# Fitting an antibody to a charged surface on a PrcB family protein

A surface crowded with lysine, arginine and glutamate poses a chemical problem: water already solvates these groups well, so a binder must compensate for the water it displaces. Our target, a protease complex subunit of the PrcB family from Virgibacillus, presents such a surface across its strands and loops.

Target sequence: MSDKLAFQKTKVDAAPDNVQEWIRQNRSKQQNKVFRENGKTYVVILLGQKTTGGYNVEMEQIRRAKTENGNSINLVSYSVTEPEQGSINIQVLTYPMAIAVLDGEVKGEFQFKRKKNGEK

Starting antibody Fv: VH: QVQLVESGPALVKPTQTLTLTCSFSGFSLSTVGTAVSWIRQPPGKALEWLALIDWEDDKYYSSSLKTRLTISKDTSKSQVVLTMTNMDPVDTATYYCARTSSTTTQVYQYFDLWGRGTLVTVSS VL: QPVLTQPPSASGTPGQRVTISCSGSSSNIGSSDVSWYQQVPGTAPKLLIYGDSSRPSGVPDRFSGSKSATSASLAISGLQSEDEADYYCAAEDYSGDIGYVFGGGTKLTVL

Computed backbone of the complex, before any changes:
Amino acid sequence: MSDKLAFQKTKVDAAPDNVQEWIRQNRSKQQNKVFRENGKTYVVILLGQKTTGGYNVEMEQIRRAKTENGNSINLVSYSVTEPEQGSINIQVLTYPMAIAVLDGEVKGEFQFKRKKNGEK
Amino acid sequence: QVQLVESGPALVKPTQTLTLTCSFSGFSLSTVGTAVSWIRQPPGKALEWLALIDWEDDKYYSSSLKTRLTISKDTSKSQVVLTMTNMDPVDTATYYCARTSSTTTQVYQYFDLWGRGTLVTVSS
Amino acid sequence: QPVLTQPPSASGTPGQRVTISCSGSSSNIGSSDVSWYQQVPGTAPKLLIYGDSSRPSGVPDRFSGSKSATSASLAISGLQSEDEADYYCAAEDYSGDIGYVFGGGTKLTVL
Repeated sequence: MSDKLAFQKTKVDAAPDNVQEWIRQNRSKQQNKVFRENGKTYVVILLGQKTTGGYNVEMEQIRRAKTENGNSINLVSYSVTEPEQGSINIQVLTYPMAIAVLDGEVKGEFQFKRKKNGEK
Repeated sequence: QVQLVESGPALVKPTQTLTLTCSFSGFSLSTVGTAVSWIRQPPGKALEWLALIDWEDDKYYSSSLKTRLTISKDTSKSQVVLTMTNMDPVDTATYYCARTSSTTTQVYQYFDLWGRGTLVTVSS
Repeated sequence: QPVLTQPPSASGTPGQRVTISCSGSSSNIGSSDVSWYQQVPGTAPKLLIYGDSSRPSGVPDRFSGSKSATSASLAISGLQSEDEADYYCAAEDYSGDIGYVFGGGTKLTVL
């Protein structure tokens, strides 16, 4: 409870210009990045390029924790919904992603954990 | 000294249950981002990942073997235990435990420290 | 059948450059970082490359890794006799439950 960080979902077009530019340049590859801009922290998850729709990325929780050596990290838990087998999805390039905004410049390293679907 | 040591070696008969203990030192499974995996290697064959347990007690299993596997931990003893039911001669292999480490992209992405392995032979 | 495909063998003479390929799919190499492991016969595997191209401390810079789309490659330049070993690639796999997959391994012979 006290370890959880509050965040809000945001869209690409509401992110700062440098975050939008980085996303445009990098969205074809699975990767994650954190930006500290204008007194806020942006957490970005990119799944990379997909050839169908039906993917969704959901950030479930961000929380602060201590590592073995006593440093603090911020652990981002997220889930991915994938197209169901047998479902019909449009064959189109997609770039599934999630963006979270936190107040303040959140210090420390961020690490990312993909959870099984339906787990919290 | 950071290390992991598997129990054994073991000789089991077909249909019996295998229990392996990984005893480790120099790190703790109570620390965020820490995980331990089991990986096996049949003689002359490729490595096969079996299971992982992490500091949150989340458990992940090989899809093909998940009905036969149970992984657990005892953080106070610095131990991880793998149980595999209904052993068969094809399960003869060297079994490794390994620390599973993170990148900035994803936790638990690679195996940075390996035990020396333990031979498990399944024979009538 | 291993999920990730590697050539079963490779060879070279000291000083040469050898490349070992690792082919996967969008559900593994296309969605996660690749790591590489060296296994000298009779010993446990040792981490050689993580994060597609990063070397842990103690691994010489003549070992390099790269990834493109759903394939990865390990390159060994300045080949030495001690490089004779089995080499495995690995990645997370999301085609079922979250798990890990290895390549079938490549036996490297140094002449």

Residues are numbered sequentially along each chain, not by an antibody numbering scheme. All structures and binding changes here come from a computational model, and none is measured. Each mutant is built from the best design so far and compared with it.

## 1. Heavy-chain p.Glu56Asp and p.Ser102Val

Heavy-chain Glu56, in CDR-H2, forms salt bridges with target Arg63 and Lys113. Ser102, in CDR-H3, only grazes target Gln111.

This mutant is predicted to be a far weaker binder than the starting design, and is dropped. It yields no reliable bound structure. Aspartate keeps the charge but is a methylene shorter, so it may fall short of its partners, though the valine could also be responsible.

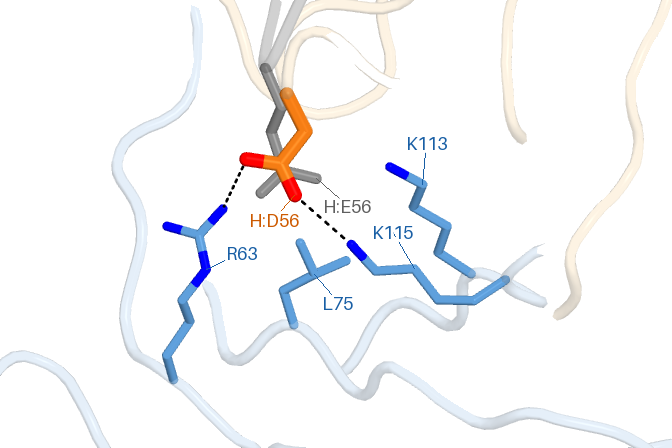
Heavy-chain p.Glu56Asp near target Arg63, Leu75, Lys113 and Lys115, with the old side chain gray, the new one orange and target residues blue. Throughout, dashed lines are the polar contacts of just the one model drawn; only those that persist from model to model count as bonds in the text.

## 2. Heavy-chain p.Val32Pro

Heavy-chain Val32, in CDR-H1, rests against target Ala65, Thr67 and Ile73.

The predicted interface is about as good as before, so valine stays. Proline retains the contacts with target Thr67 and Ile73, suggesting that either compact nonpolar residue can cover this patch.

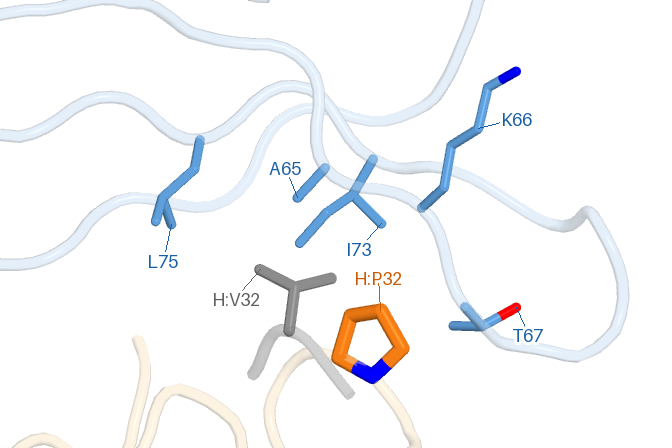
Heavy-chain p.Val32Pro beside target Ala65, Thr67, Ile73 and Leu75.

## 3. Heavy-chain p.Tyr108Asn

Heavy-chain Tyr108, in CDR-H3, lies against target Lys113.

Given this mutation, the model expects improved binding, and the mutant becomes the best design so far. Asparagine makes no persistent target contact here. However, heavy-chain Trp55 now meets target Lys113, while heavy-chain Val32 leaves target Thr67. Removing the bulky ring may let neighboring loops settle more favorably.

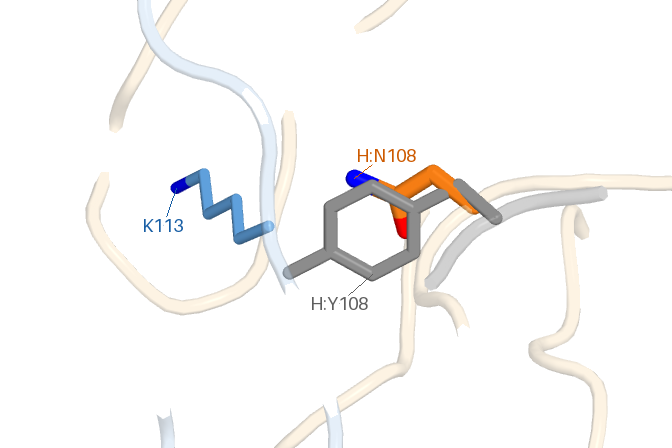
Heavy-chain p.Tyr108Asn with target Lys113.

## 4. Light-chain p.Ile98Val

Light-chain Ile98, in CDR-L3, stretches along target Arg114, Lys115 and Lys116.

Set against the best design so far, this mutant is a weaker predicted binder and is discarded. Valine reaches only target Lys116. Lysine and arginine have hydrocarbon stems beneath their charged tips, and in this arrangement the shorter side chain probably covers less of them.

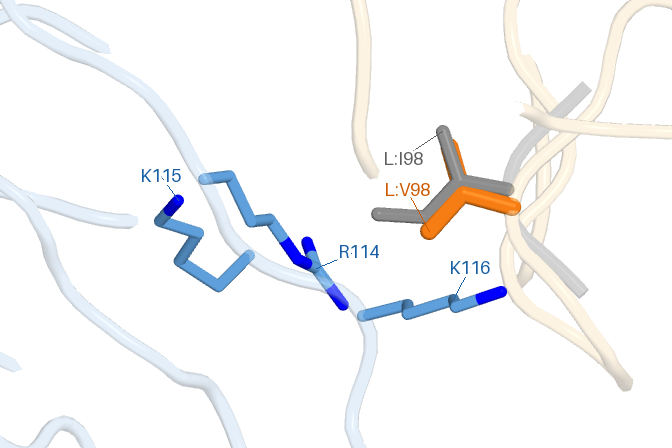
Light-chain p.Ile98Val beside target Arg114, Lys115 and Lys116.

## 5. Heavy-chain p.Trp55Phe and light-chain p.Ile98Phe

Heavy-chain Trp55, in CDR-H2, touches target Leu75 and Lys113. Light-chain Ile98 still lies along target Arg114 through Lys116.

The modelled interface is better, and both mutations are carried forward. Heavy-chain Phe55 keeps the tryptophan's partners. Light-chain Phe98 rests on target Lys116 and makes a main-chain hydrogen bond with target Asn117.

The antibody also shifts, gaining contacts with target Glu68, Gln111 and Glu119 while losing hydrogen bonds to target Tyr78, Phe112 and Lys116. The gain may come from this repositioning, and neither mutation can be credited alone.

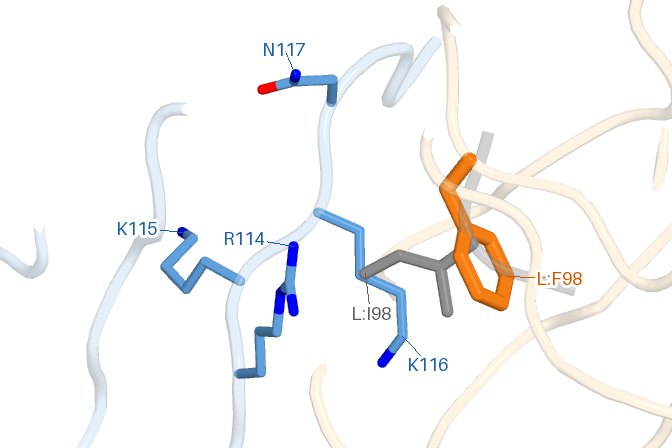
Light-chain p.Ile98Phe with target Arg114, Lys115, Lys116 and Asn117.

## 6. Heavy-chain p.Val107Leu

Heavy-chain Val107, in CDR-H3, now only brushes target Gln30, Asn32, Tyr78 and Phe112.

With leucine, the model expects essentially unaltered binding, so valine is retained. Leucine sits more closely against target Gln30, Asn32 and Tyr78. Covering polar amides with hydrocarbon may cost as much as the extra packing returns.

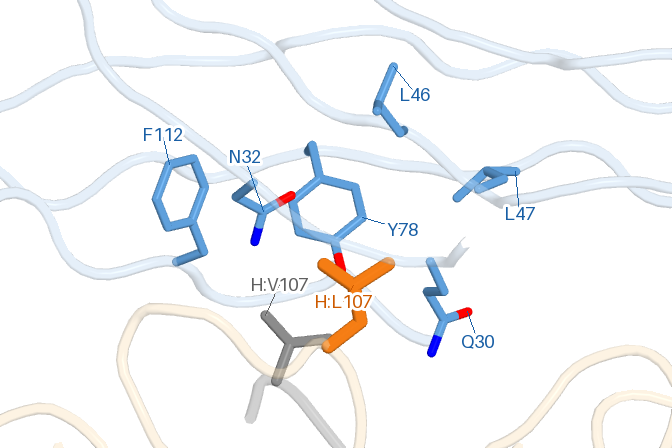
Heavy-chain p.Val107Leu among target Gln30, Asn32, Tyr78 and Phe112.

## 7. Heavy-chain p.Gln109Tyr

Heavy-chain Gln109, in CDR-H3, makes only glancing contact with target Lys116.

This mutant is a stronger predicted binder and becomes the best design so far. Tyrosine packs against target Lys116, which also gains a salt bridge with light-chain Glu92 and a hydrogen bond with light-chain Tyr94. The backbone of light-chain Gly96 hydrogen-bonds to target Asn117. The ring plausibly steadies the flexible lysine where polar partners can reach it.

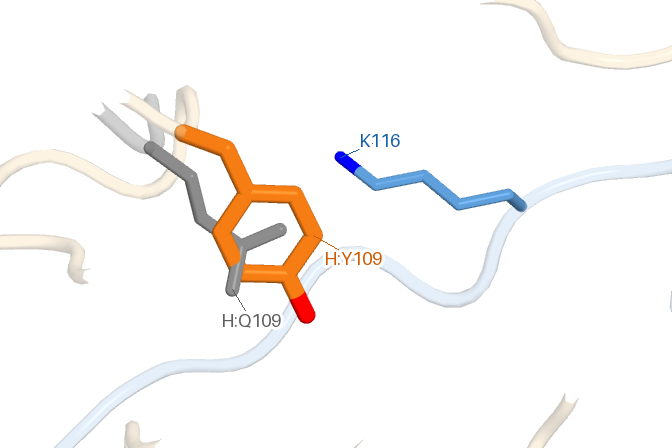
Heavy-chain p.Gln109Tyr with target Lys116.

## 8. Heavy-chain p.Glu56Arg and p.Tyr60Arg

Heavy-chain Glu56 pairs with target Arg63 and Lys113. Tyr60, also in CDR-H2, covers target Lys116, Gly118 and Glu119 and hydrogen-bonds to the backbone of that lysine.

The predicted interface is far worse, and the mutant is rejected. No dependable binding arrangement emerges. Placing arginines opposite basic residues probably introduces repulsion while removing salt bridges and aromatic packing, although the mutations' effects cannot be separated.

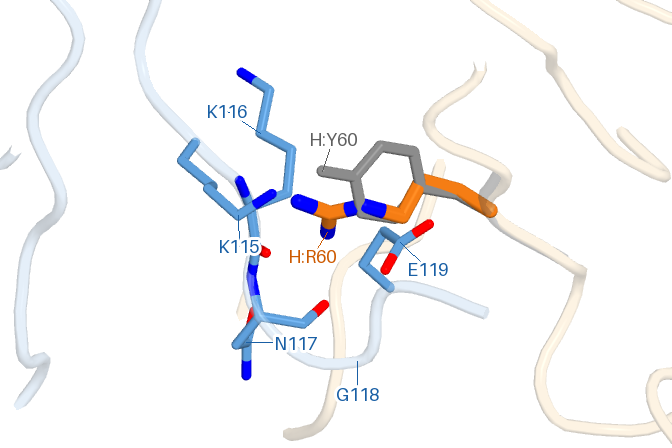
Heavy-chain p.Tyr60Arg, laid onto the earlier design's pose, near target Lys115 through Glu119.

## 9. Light-chain p.Tyr94Gly

Light-chain Tyr94, in CDR-L3, packs against target Glu82, Arg114 and Lys116 and hydrogen-bonds to the lysine.

Given glycine, the model expects diminished binding, so tyrosine stays. Glycine has no lasting target contact, and heavy-chain hydrogen bonds to target Gln30 and Glu68 disappear too. The likely cost is losing a broad ring against the long charged side chains, perhaps compounded by a looser loop.

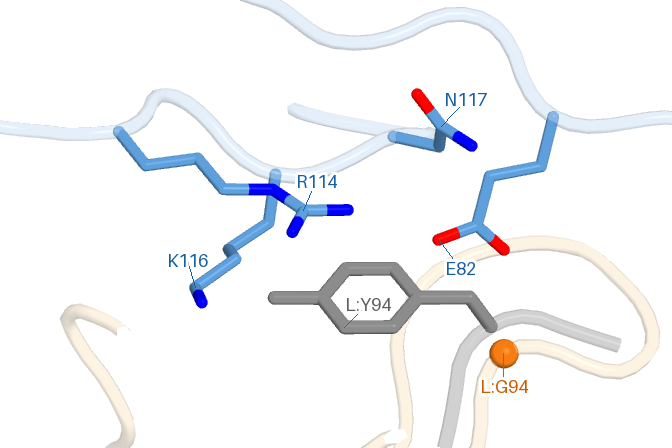
Light-chain p.Tyr94Gly with target Glu82, Arg114, Lys116 and Asn117.

## 10. Light-chain p.Ser95Gly

Light-chain Ser95, in CDR-L3, just skims target Gln85.

The mutant is predicted to be an equivalent binder and is not adopted. Glycine skims the same residue. Light-chain Tyr94 loses its hydrogen bond to target Lys116, hinting that this bond contributes little.

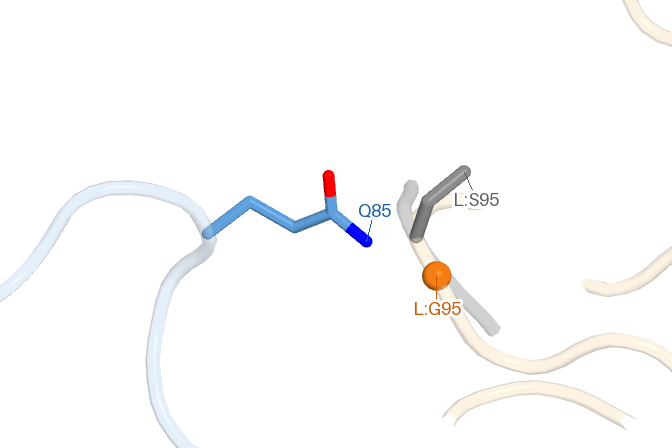
Light-chain p.Ser95Gly near target Gln85.

## 11. Heavy-chain p.Ser28His

Heavy-chain Ser28, in CDR-H1, touches target Glu68.

The modelled interface is roughly equal to that of the best design so far, and serine remains. Histidine keeps the contact and adds a hydrogen bond to the glutamate. Such a bond may simply replace one with water.

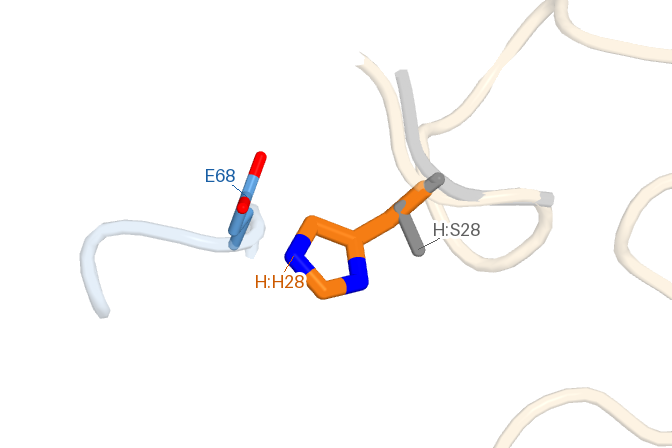
Heavy-chain p.Ser28His with target Glu68.

## 12. Light-chain p.Tyr94Phe and p.Phe98Thr

Light-chain Tyr94 contacts target Glu82, Arg114 and Lys116. Light-chain Phe98 rests on that lysine and hydrogen-bonds through its backbone to target Asn117.

With this pair, the model expects little change in binding, and neither is kept. Phe94 still covers target Arg114 and Lys116, consistent with the ring mattering more than the hydroxyl. Thr98 makes no stable contact, but heavy-chain Thr105 gains packing and a backbone hydrogen bond with target Phe112, which may compensate.

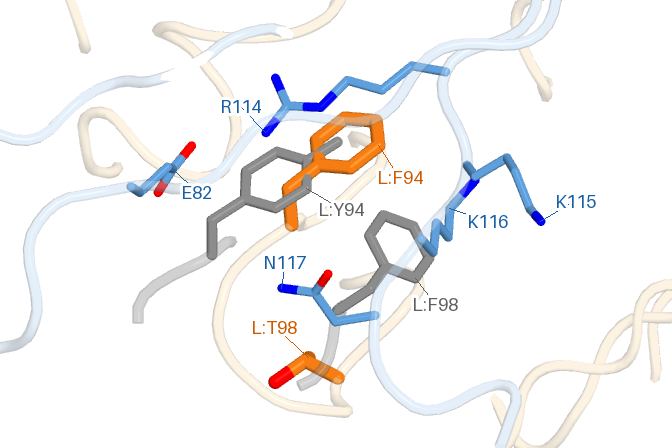
Light-chain p.Tyr94Phe and p.Phe98Thr near target Glu82, Arg114, Lys116 and Asn117.

## 13. Light-chain p.Ser31Trp and p.Phe98Asp

Light-chain Ser31, in CDR-L1, lightly touches target Gln30, Lys50, Tyr55, Glu82 and Arg114. Light-chain Phe98 engages target Lys116 and Asn117.

This mutant is a much weaker predicted binder and is set aside. Tryptophan presses against target Gln30, Leu47, Tyr78 and Arg114, while aspartate scarcely reaches target Lys116. Heavy-chain contacts with target Gln111, Glu119 and Lys120 vanish. The large indole may displace the antibody, or the carboxylate may lose water without gaining a salt bridge.

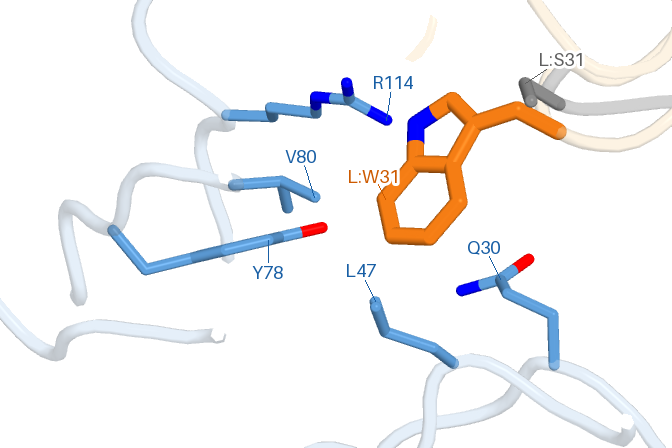
Light-chain p.Ser31Trp, with the old binder laid onto the new pose, among target Gln30, Leu47, Tyr78 and Arg114.

## 14. Heavy-chain p.Asp58Glu and p.Tyr60Phe

Heavy-chain Asp58, in CDR-H2, forms salt bridges with target Lys113 and Lys115, close to the like-charged target Glu119. Heavy-chain Tyr60 lies over target Lys116, Gly118 and Glu119, hydrogen-bonding to the lysine's backbone.

The predicted interface is worse, so both original residues stay. Glutamate keeps the salt bridge to target Lys113 but loses the one to Lys115. Phenylalanine preserves the packing but not the hydrogen bond. Either loss could explain the decline.

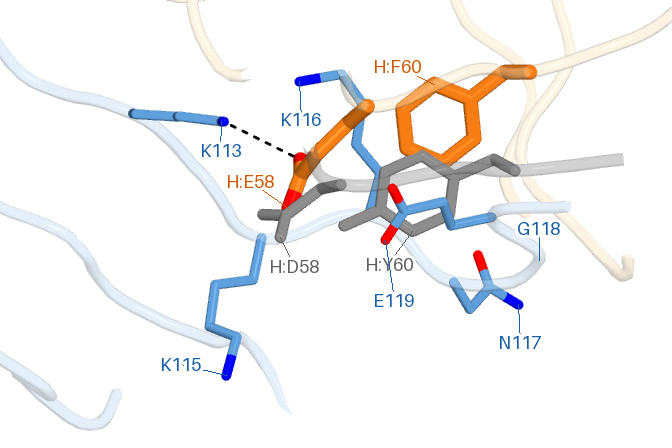
Heavy-chain p.Tyr60Phe and p.Asp58Glu with target Lys113, Lys115, Lys116, Gly118 and Glu119.

## 15. Light-chain p.Asp97Ala

Light-chain Asp97, in CDR-L3, sits against target Gly118.

Given alanine, the model expects about the same binding, and aspartate is retained. Alanine only brushes target Asn117 and Gly118, and some heavy-chain contacts with target Glu119 and Lys120 fade. The aspartate has no salt bridge to lose, which may explain the tolerance.

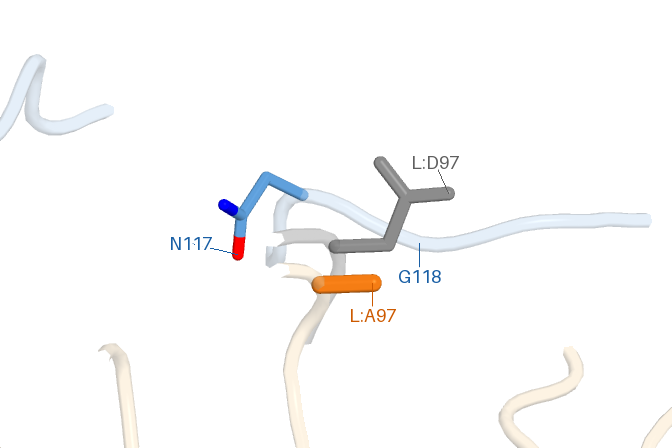
Light-chain p.Asp97Ala beside target Asn117 and Gly118.

## The resulting design

The best design overall is mutant 7, carrying heavy-chain p.Trp55Phe, p.Tyr108Asn and p.Gln109Tyr with light-chain p.Ile98Phe. It is predicted to bind far better than the starting antibody, with moderate confidence in the modelled interface.

Final sequence: VH: QVQLVESGPALVKPTQTLTLTCSFSGFSLSTVGTAVSWIRQPPGKALEWLALIDFEDDKYYSSSLKTRLTISKDTSKSQVVLTMTNMDPVDTATYYCARTSSTTTQVNYYFDLWGRGTLVTVSS VL: QPVLTQPPSASGTPGQRVTISCSGSSSNIGSSDVSWYQQVPGTAPKLLIYGDSSRPSGVPDRFSGSKSATSASLAISGLQSEDEADYYCAAEDYSGDFGYVFGGGTKLTVL

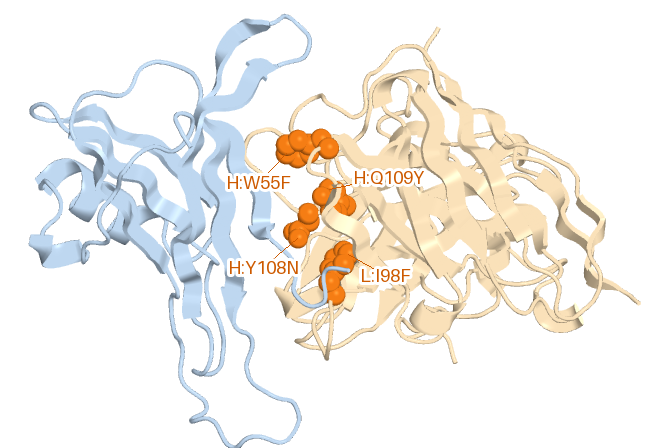
The whole final complex, with the target pale blue, the binder pale orange and side chains that differ from the start as orange spheres.

## What this target wants from a binder

The predictions favor acidic side chains facing target Arg63, Lys113 and Lys115, supplied by heavy-chain Asp54, Glu56 and Asp58. Length may matter as well as charge, although the mutations at positions 56 and 58 always have a companion.

They also favor aromatic rings around target Lys116, particularly heavy-chain Tyr109 and light-chain Tyr94, with light-chain Glu92 meeting the charged tip and heavy-chain Tyr60 the backbone. Heavy-chain Phe55 and light-chain Phe98 are favored as a pair, though Phe98 is replaceable in at least one combination. At heavy-chain position 108, the smaller asparagine is preferred to tyrosine.

The mutations tried at heavy-chain positions 28, 32 and 107 and light-chain positions 95 and 97 make little predicted difference, even when they add contacts. The predictions argue against altering the acidic cluster, putting arginines into CDR-H2, removing the ring at light-chain position 94, or combining a bulky residue at light-chain position 31 with an acid at 98.